Substitutions in an antibody Fv directed at a KfrA domain protein

The target is a bacterial KfrA N-terminal DNA-binding domain-containing protein.

Target sequence: MTSQRPTTLERAYQLAREGRCRTVSDIKQALSSEGYDRLQDALYGPKLSADLRKLCREHYVAASGEPAAE

Starting Fv, numbered sequentially along each chain: VH: EVQLQESGPSLVKPSQTLSLTCSVTGDSVTGHVWSWIRKFPGNKLEYMGYISVIGVTDYHPSLKSRISITRDTSKNQYYLQLNSVTTEDTATYYCARHGYGYWGQGTSVTVSS VL: DIVLTQSPATLSVTPGDSVSLSCRASQSVSNNLHWYQQKSHESPRLLIKYATTLMSGIPSRFSGSGSGTDFTLSINSVETEDFGMYFCQQESVTSDTFGGGTKLEIK

Backbone model:
């Protein structure tokens, strides 16, 4: 087990699997709030976005009172 | 330093299966998107398909019925299998890490009786 | 499939000339367009990613512009090591495609 925090890409996949992010934009916002920078370099391209969207669709759990389709 | 190296046969007979290996060093095969590209005689490049970080594969529509891309995390390798080859599959085959500018040296494959 | 049309097919120039290579997409690819150089007996070399971003180690005489359907690779003051093939590539989720290439050759 390493003592270092995950890379930006590793963390993005963790966030997608945790079920709190509905979209890739939510993942990017969470990464920014956790102090990750250079998100464009780490999360670049439609193939990575497609992976993350698939994970979000599979794992997202709507919180109580979530706005419908907003 | 990330390095990719293709290996496999240089000659395959028509109707057989072409199997190629890409050996990756300096990076994890599960950490990125990995692609196969080929270059035909006449300098035409064709994107064949990829395997994503989570193992999702997608293929060029013209190849979808006969192509497979897989990986082995313990060997840090990913693979191309192309079934039912014809002489039109003669090309130089490249493995590449998608989007980041790392390519193997290429391996020349001739399909001939 | 998204068709990428590169023009001209061959561009003959003298070292020191400045040139522009065109890549036109059959439908919008936003900025998901990359440029490669390939010299004889070498693997393709990524020059520009996402239409305009110059890769580390690529000389500043190379630049990219455009978005949507019309893209340009510019080489300011061509040097002898620049001769070879140039390809554009669009990146998509389902299928990437390459242009047919432009051969940059000495006049």
């Amino acid at each position: 087990m390493t003592s270092q925090r995950p890379t930006t890409l590793e963390r993005a996949y963790q966030l997608a699997r945790e079920g709190r992010c509905r979209t890739v934009s939510d993942i990017k916002q969470a990464l920014s709030s956790e102090g990750y920078d250079r998100l464009q370099d780490a999360l670049y391209g439609p193939k990575l976005s497609a992976d993350l969207r698939k994970l979000c669709r599979e794992h997202y759990v709507a919180a109580s009172g979530e706005p419908a389709a907003e | 330093e990330v390095q990719l190296q293709e290996s496999g046969p240089s000659l395959v007979k028509p109707s057989q299966t072409l199997s190629l290996t890409c050996s990756v060093t300096g990076d994890s095969v599960t950490g990125h998107v990995w692609s196969w590209i080929r270059k035909f005689p006449g300098n035409k490049l064709e994107y064949m398909g990829y395997i994503s970080v989570i193992g999702v594969t997608d293929y060029h529509p013209s190849l979808k019925s006969r192509i497979s891309i897989t990986r082995d995390t313990s060997k840090n390798q990913y693979y191309l299998q192309l079934n039912s080859v014809t002489t039109e599959d003669t090309a130089t085959y490249y493995c590449a890490r998608h989007g980041y500018g790392y390519w193997g040296q290429g391996t020349s494959v001739t399909v001939s009786s | 499939d998204i068709v990428l049309t590169q023009s001209p097919a061959t561009l003959s120039v003298t070292p020191g000339d400045s040139v522009s290579l065109s890549c036109r997409a059959s439908q919008s690819v936003s900025n998901n367009l990359h440029w490669y150089q390939q010299k004889s007996h070498e693997s393709p070399r990524l020059l520009i990613k996402y239409a305009t971003t110059l890769m580390s180690g690529i000389p500043s005489r190379f630049s990219g512009s455009g978005s949507g359907t019309d893209f340009t690779l510019s080489i300011n003051s061509v040097e002898t090591e620049d001769f070879g093939m140039y390809f554009c590539q669009q990146e998509s989720v389902t299928s990437d495609t390459f242009g047919g290439g432009t051969k940059l050759e000495i006049k």

All structures and binding effects here are computed estimates that only experiments could confirm.

1. The first candidate carries H:Y50E (H: and L: mark the heavy and light chains; target residues have no prefix). Predicted binding is sharply reduced relative to the reference, the best design so far, which for now is the starting Fv. In CDR-H2, the ring of H:Y50 lies against K47 on a target helix. Glutamate might seem a natural partner for lysine, but the candidate yields no reliable model of the complex. Lysine has a long hydrocarbon stem as well as a charged tip, and an aromatic face probably suits it better from this position.

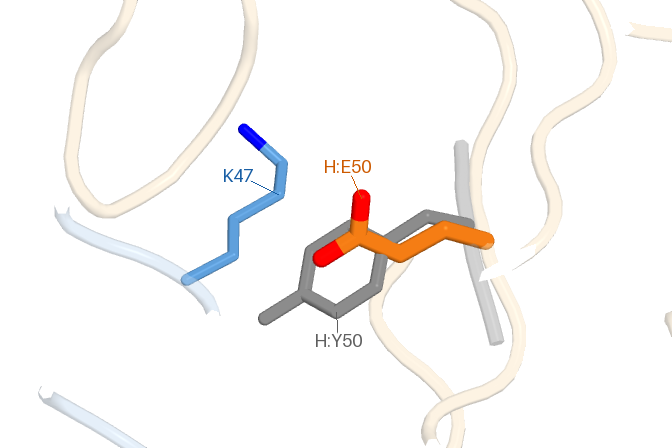
H:Y50E is overlaid on the reference pose beside K47, with the old side chain gray, the new one orange and target residues blue. Each close-up shows one of several predicted models, with close polar atoms joined by dashes; the description keeps to bonds found in a majority of the models.

2. Next comes H:S52Y + H:V53I + H:I54V + L:Y50M, and predicted binding is greatly reduced. In the reference, the H:S52 side chain and the backbones of H:V53 and H:I54 hydrogen-bond to D51. H:V53 also touches Y13, while H:I54 nestles among Y13, D51, K54 and L55. In CDR-L2, L:Y50 rests on the Y44–G45 loop and bonds to the G45 backbone. The candidate has no dependable pose. Tyrosine could crowd the site that serine fits, but no single substitution can be blamed.

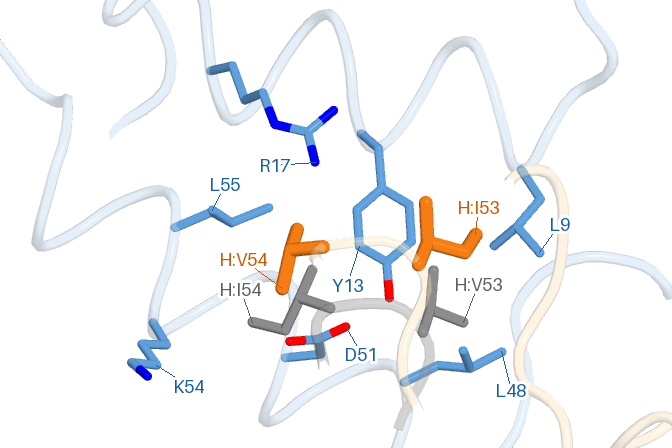
H:I54V and H:V53I are shown with target residues including Y13, D51, K54 and L55.

3. With H:Y50F + L:V93Y, predicted binding is improved. H:F50 keeps the ring contact with K47, so the tyrosine hydroxyl appears dispensable. In CDR-L3, L:V93 touched P46 and A50; the larger L:Y93 retains both, reaches K47 and hydrogen-bonds to it through the backbone. Elsewhere, L:E91 gains a salt bridge to K47, H:H98 meets L48 and L:K49 meets D41. A closer enclosure of K47 may explain the gain, though the two substitutions cannot be separated. Both enter the new reference.

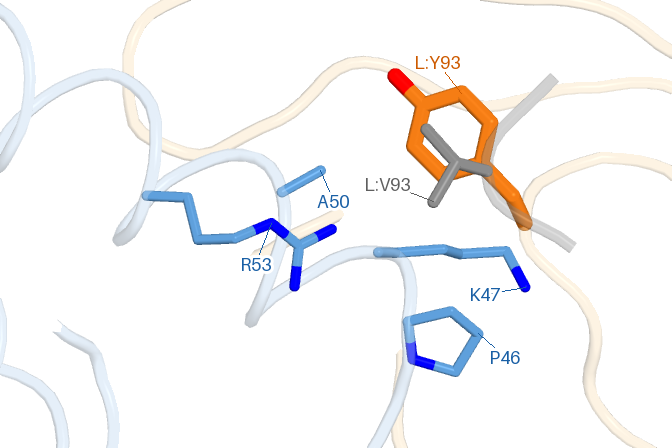
L:V93Y is shown beside P46, K47, A50 and R53.

4. H:I54T leaves predicted binding much reduced. The isoleucine fits against Y13, L55, D51 and K54 on the target's helices, with its backbone bonded to D51. Threonine is similarly branched but shorter and more polar, and no trustworthy pose emerges with it. Since the backbone could in principle make the same bond, lost hydrophobic surface is the likelier cause.

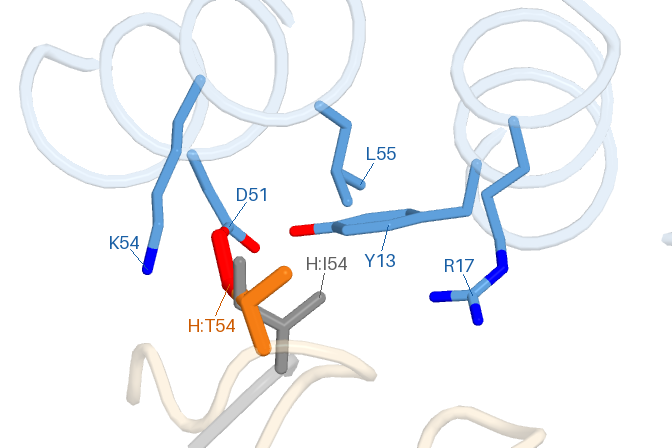
H:I54T is shown among Y13, R17, D51, K54 and L55.

5. For L:E91F, predicted binding is strongly reduced. This CDR-L3 glutamate lies against P46 and forms a salt bridge with K47. A phenyl ring could cover proline, but it cannot pair with the lysine's charge and needs more room. The complex is not modelled reliably, so lost charge and crowding both remain possible explanations.

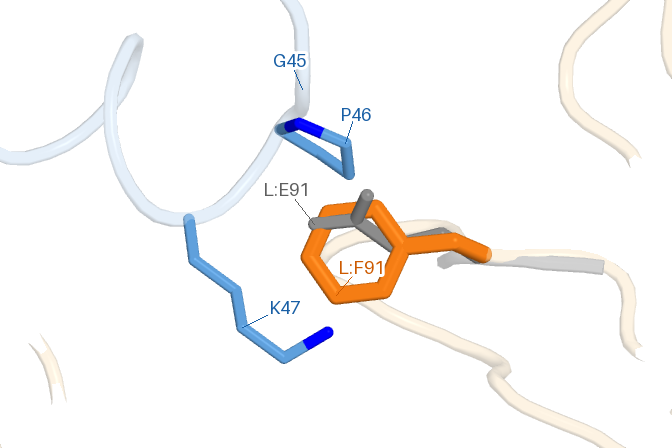
L:E91F is overlaid on the reference pose near G45, P46 and K47.

6. The candidate with H:F50D shows greatly reduced predicted binding. Aspartate removes the ring that lay along K47, and the Fv finds no convincing placement. Both acids have now fared poorly where tyrosine and phenylalanine are accepted, suggesting that this position supplies a packing surface for the lysine.

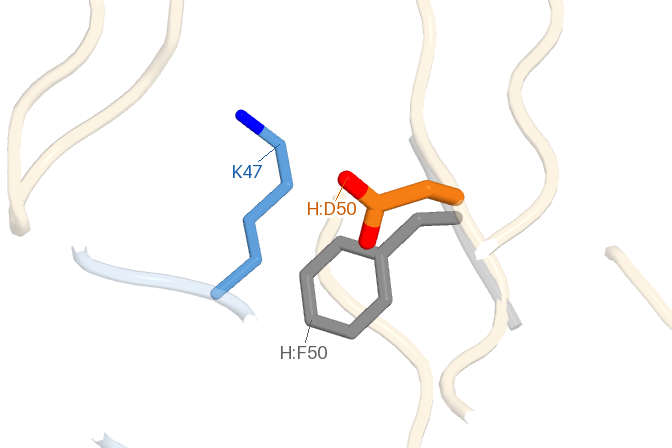
H:F50D is overlaid on the reference pose next to K47.

7. Under H:F50Y + H:V53A + H:I54T + L:Y50L, predicted binding is again heavily reduced. The first substitution restores the original ring beside K47, and the next two shrink the side chains facing Y13. The last removes a tyrosine that, in this reference, touches Y44 and hydrogen-bonds to its backbone. No credible pose results. H:I54T was damaging alone and could account for this, so little is learned about the others.

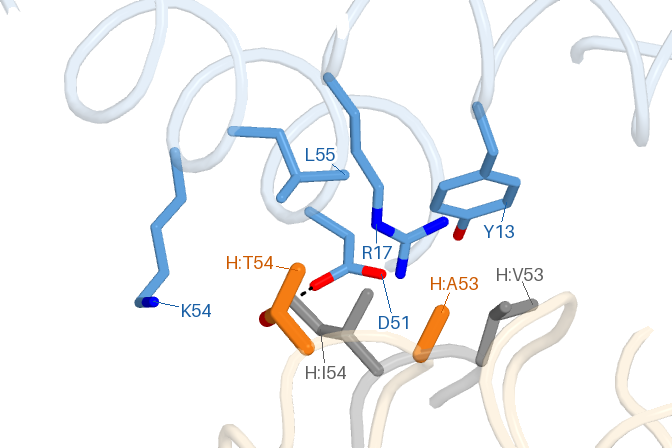
H:I54T and H:V53A are shown with Y13, R17, D51, K54 and L55.

8. H:H98D, in CDR-H3, gives improved predicted binding. The histidine leaned on L48, whereas the aspartate only grazes Y44 and K47. These sparse contacts do not explain the gain by themselves. A smaller side chain may fit more easily here, or a negative charge may help near the lysine. This candidate becomes the reference.

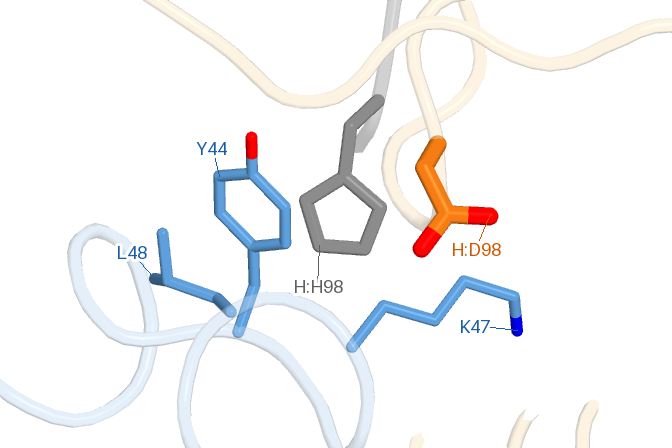
H:H98D is shown near Y44, K47 and L48.

9. At the neighboring position, H:G99D leaves predicted binding essentially unchanged. Glycine made no lasting contact with the target, and the added side chain rests against Y44. Meanwhile, a salt bridge between L:K49 and D41 in the reference disappears. The gain and loss may offset each other, and the substitution is not adopted here.

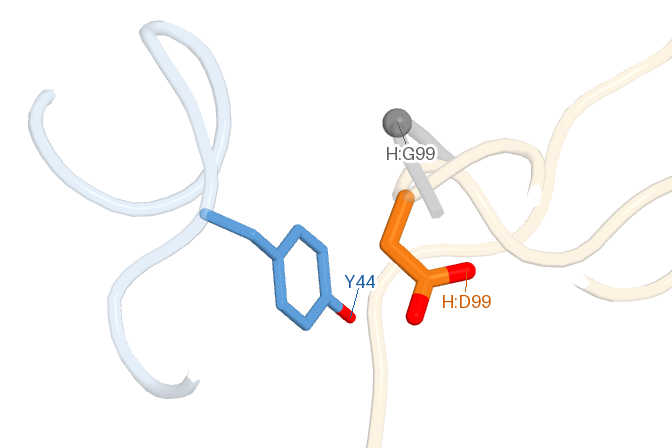
H:G99D is shown beside Y44.

10. The combination H:D98N + H:Y100F + L:Y50N + L:T53I also leaves predicted binding about unchanged. H:N98 trades the aspartate's light contacts for a hydrogen bond to the Y44 backbone, while L:N50 loses such a bond and merely brushes Q40 and Y44. H:F100 comes just within reach of K47, and L:I53, like the threonine before it, has no persistent contact. K47 loses its contact with H:V33 and its backbone bond with L:Y93. Compensation is possible, but neither a charge at H:98 nor a ring at L:50 seems essential in this setting. The reference stays.

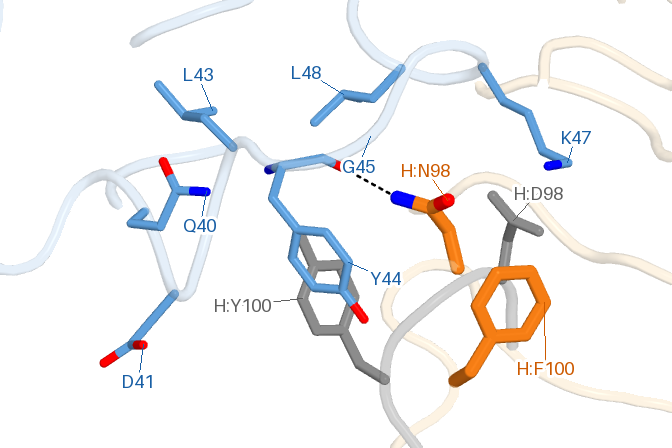
H:D98N and H:Y100F are shown with target residues including Q40, Y44 and K47.

11. With H:D98E, predicted binding is effectively unchanged. The longer glutamate makes fuller contact with Y44 and K47 than aspartate did and forms a salt bridge to K47. That lysine already pairs with L:E91 and L:D96, so another acid may add too little to repay the cost of ordering and desolvating it. H:D98 is retained.

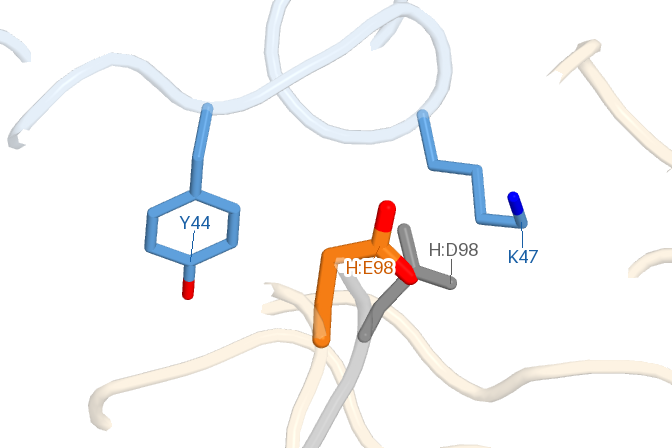
H:D98E is shown with Y44 and K47.

12. H:V53R produces greatly reduced predicted binding. Valine presents a compact nonpolar surface to Y13 while its backbone bonds to D51. Arginine might be expected to pair with that aspartate, yet no reliable complex is obtained. Its length and charge probably fit poorly at this close contact and may dislodge the loop.

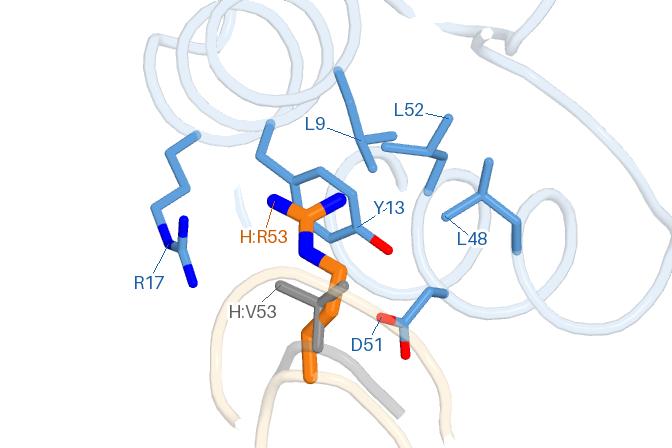
H:V53R is overlaid on the reference pose among target residues including Y13, R17 and D51.

13. After L:Y93N + L:D96L, predicted binding is severely reduced. L:Y93 lay against K47 and A50, with a backbone bond to K47, but asparagine only skims P46. Leucine replaces the salt bridge from L:D96 to K47 with a glancing touch. CDR-L3 thus gives up both packing and charge pairing around the lysine, which plausibly explains the drop, although each substitution's share is unknown.

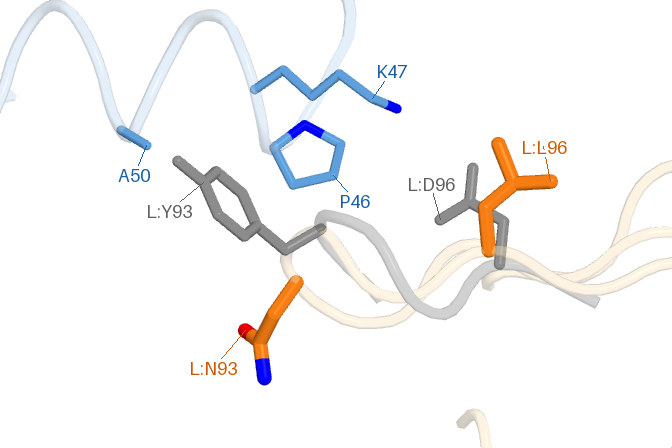
L:Y93N and L:D96L are shown near P46, K47 and A50.

14. L:E91R results in reduced predicted binding. Where glutamate touched P46 and paired with K47, arginine puts a positive charge close to the lysine, and the backbone bond from L:Y93 to K47 is lost too. Repulsion probably contributes. Since neutral phenylalanine fared poorly as well, the position seems to favor the size and negative charge of glutamate.

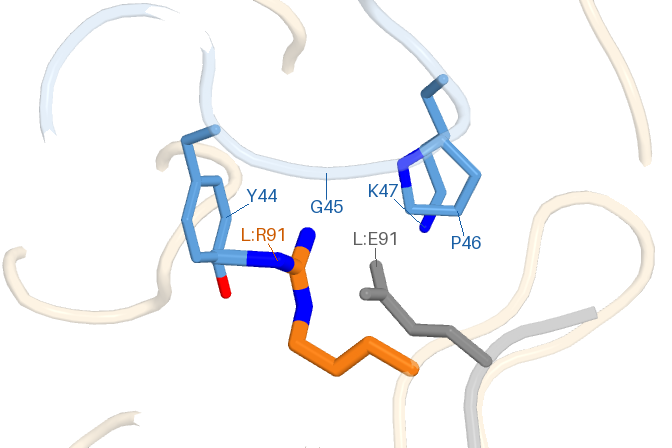
L:E91R is shown beside Y44, G45, P46 and K47.

15. With H:T57I + H:G99D + H:Y100F + L:S92T, predicted binding is improved. None of the replaced residues has a lasting target contact in the reference. H:D99 now meets Y44 and L:T92 lightly touches P46 and K47, while H:I57 and H:F100 make no regular contact. Framework residue H:Y47 gains a hydrogen bond to K47, but H:V56 loses K54 and L:K49 loses its salt bridge to D41. H:G99D alone was neutral, so the gain presumably needs one or more of the others, perhaps through small shifts in the loops. All four pass into the reference.

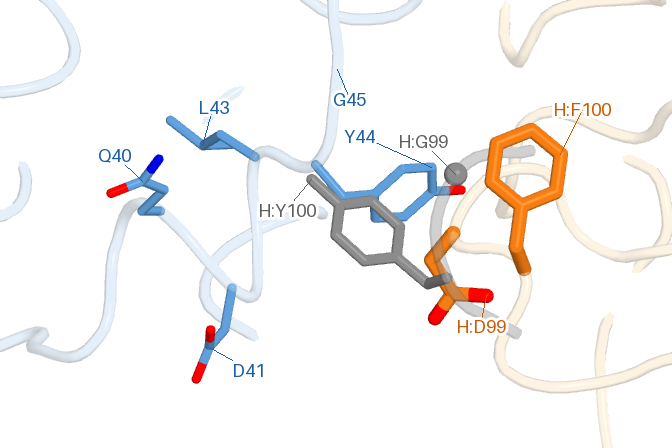
H:Y100F and H:G99D are shown with Q40, D41, L43, Y44 and G45.

16. H:S52N + H:I54H + H:R97L + L:Y93K gives sharply reduced predicted binding. It alters the serine bonded to D51, the isoleucine against Y13 and L55, a CDR-H3 arginine that grazes Y44, and the tyrosine covering P46 and K47. No dependable pose is found. A more polar residue at H:54 and a positive charge near K47 echo earlier losses, but the cause cannot be isolated.

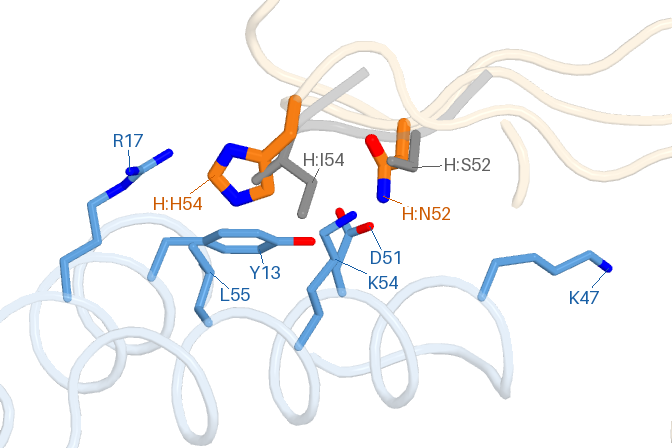
H:I54H and H:S52N are overlaid on the reference pose with target residues including Y13, D51, K54 and L55.

The best design overall is candidate 15, carrying H:Y50F + H:T57I + H:H98D + H:G99D + H:Y100F + L:S92T + L:V93Y. Its predicted binding is greatly improved over the start, and its interface is modelled with confidence.

Final Fv: VH: EVQLQESGPSLVKPSQTLSLTCSVTGDSVTGHVWSWIRKFPGNKLEYMGFISVIGVIDYHPSLKSRISITRDTSKNQYYLQLNSVTTEDTATYYCARDDFGYWGQGTSVTVSS VL: DIVLTQSPATLSVTPGDSVSLSCRASQSVSNNLHWYQQKSHESPRLLIKYATTLMSGIPSRFSGSGSGTDFTLSINSVETEDFGMYFCQQETYTSDTFGGGTKLEIK

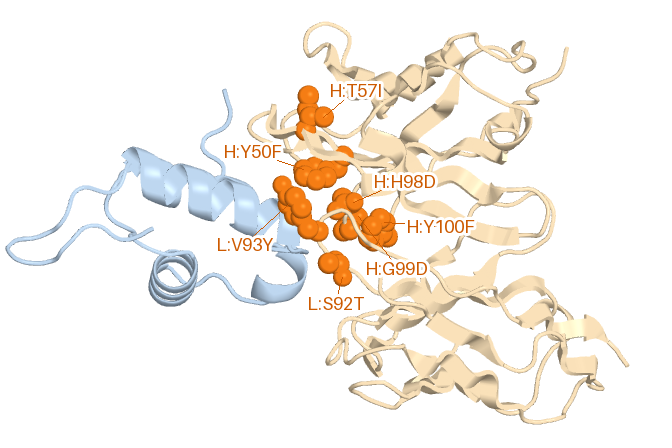
The final complex shows the target in pale blue, the Fv in pale orange and side chains that differ from the start as orange spheres.

The predictions favor a binder that surrounds K47 with both rings and acids. In the final model, H:Y47, H:F50 and L:Y93 lie against this lysine, while L:E91, L:D96 and H:D98 form salt bridges to it. These roles do not appear interchangeable: H:50 favors an aromatic residue and L:91 favors glutamate.

On the nearby helical surface, the predictions favor keeping H:S52 and the CDR-H2 backbone hydrogen-bonded to D51, with compact, nonpolar H:V53 against Y13 and hydrophobic H:I54 against Y13, K54 and L55. The region around Y44, contacted by H:H32, H:V33 and H:D99, appears more forgiving. Nearby H:98 accepts aspartate or glutamate, and asparagine in one combination.

The changes to avoid, by these predictions, are acids at H:50, arginine at H:53, threonine at H:54, phenylalanine or arginine at L:91, and removing the L:93 ring and the L:96 acid together.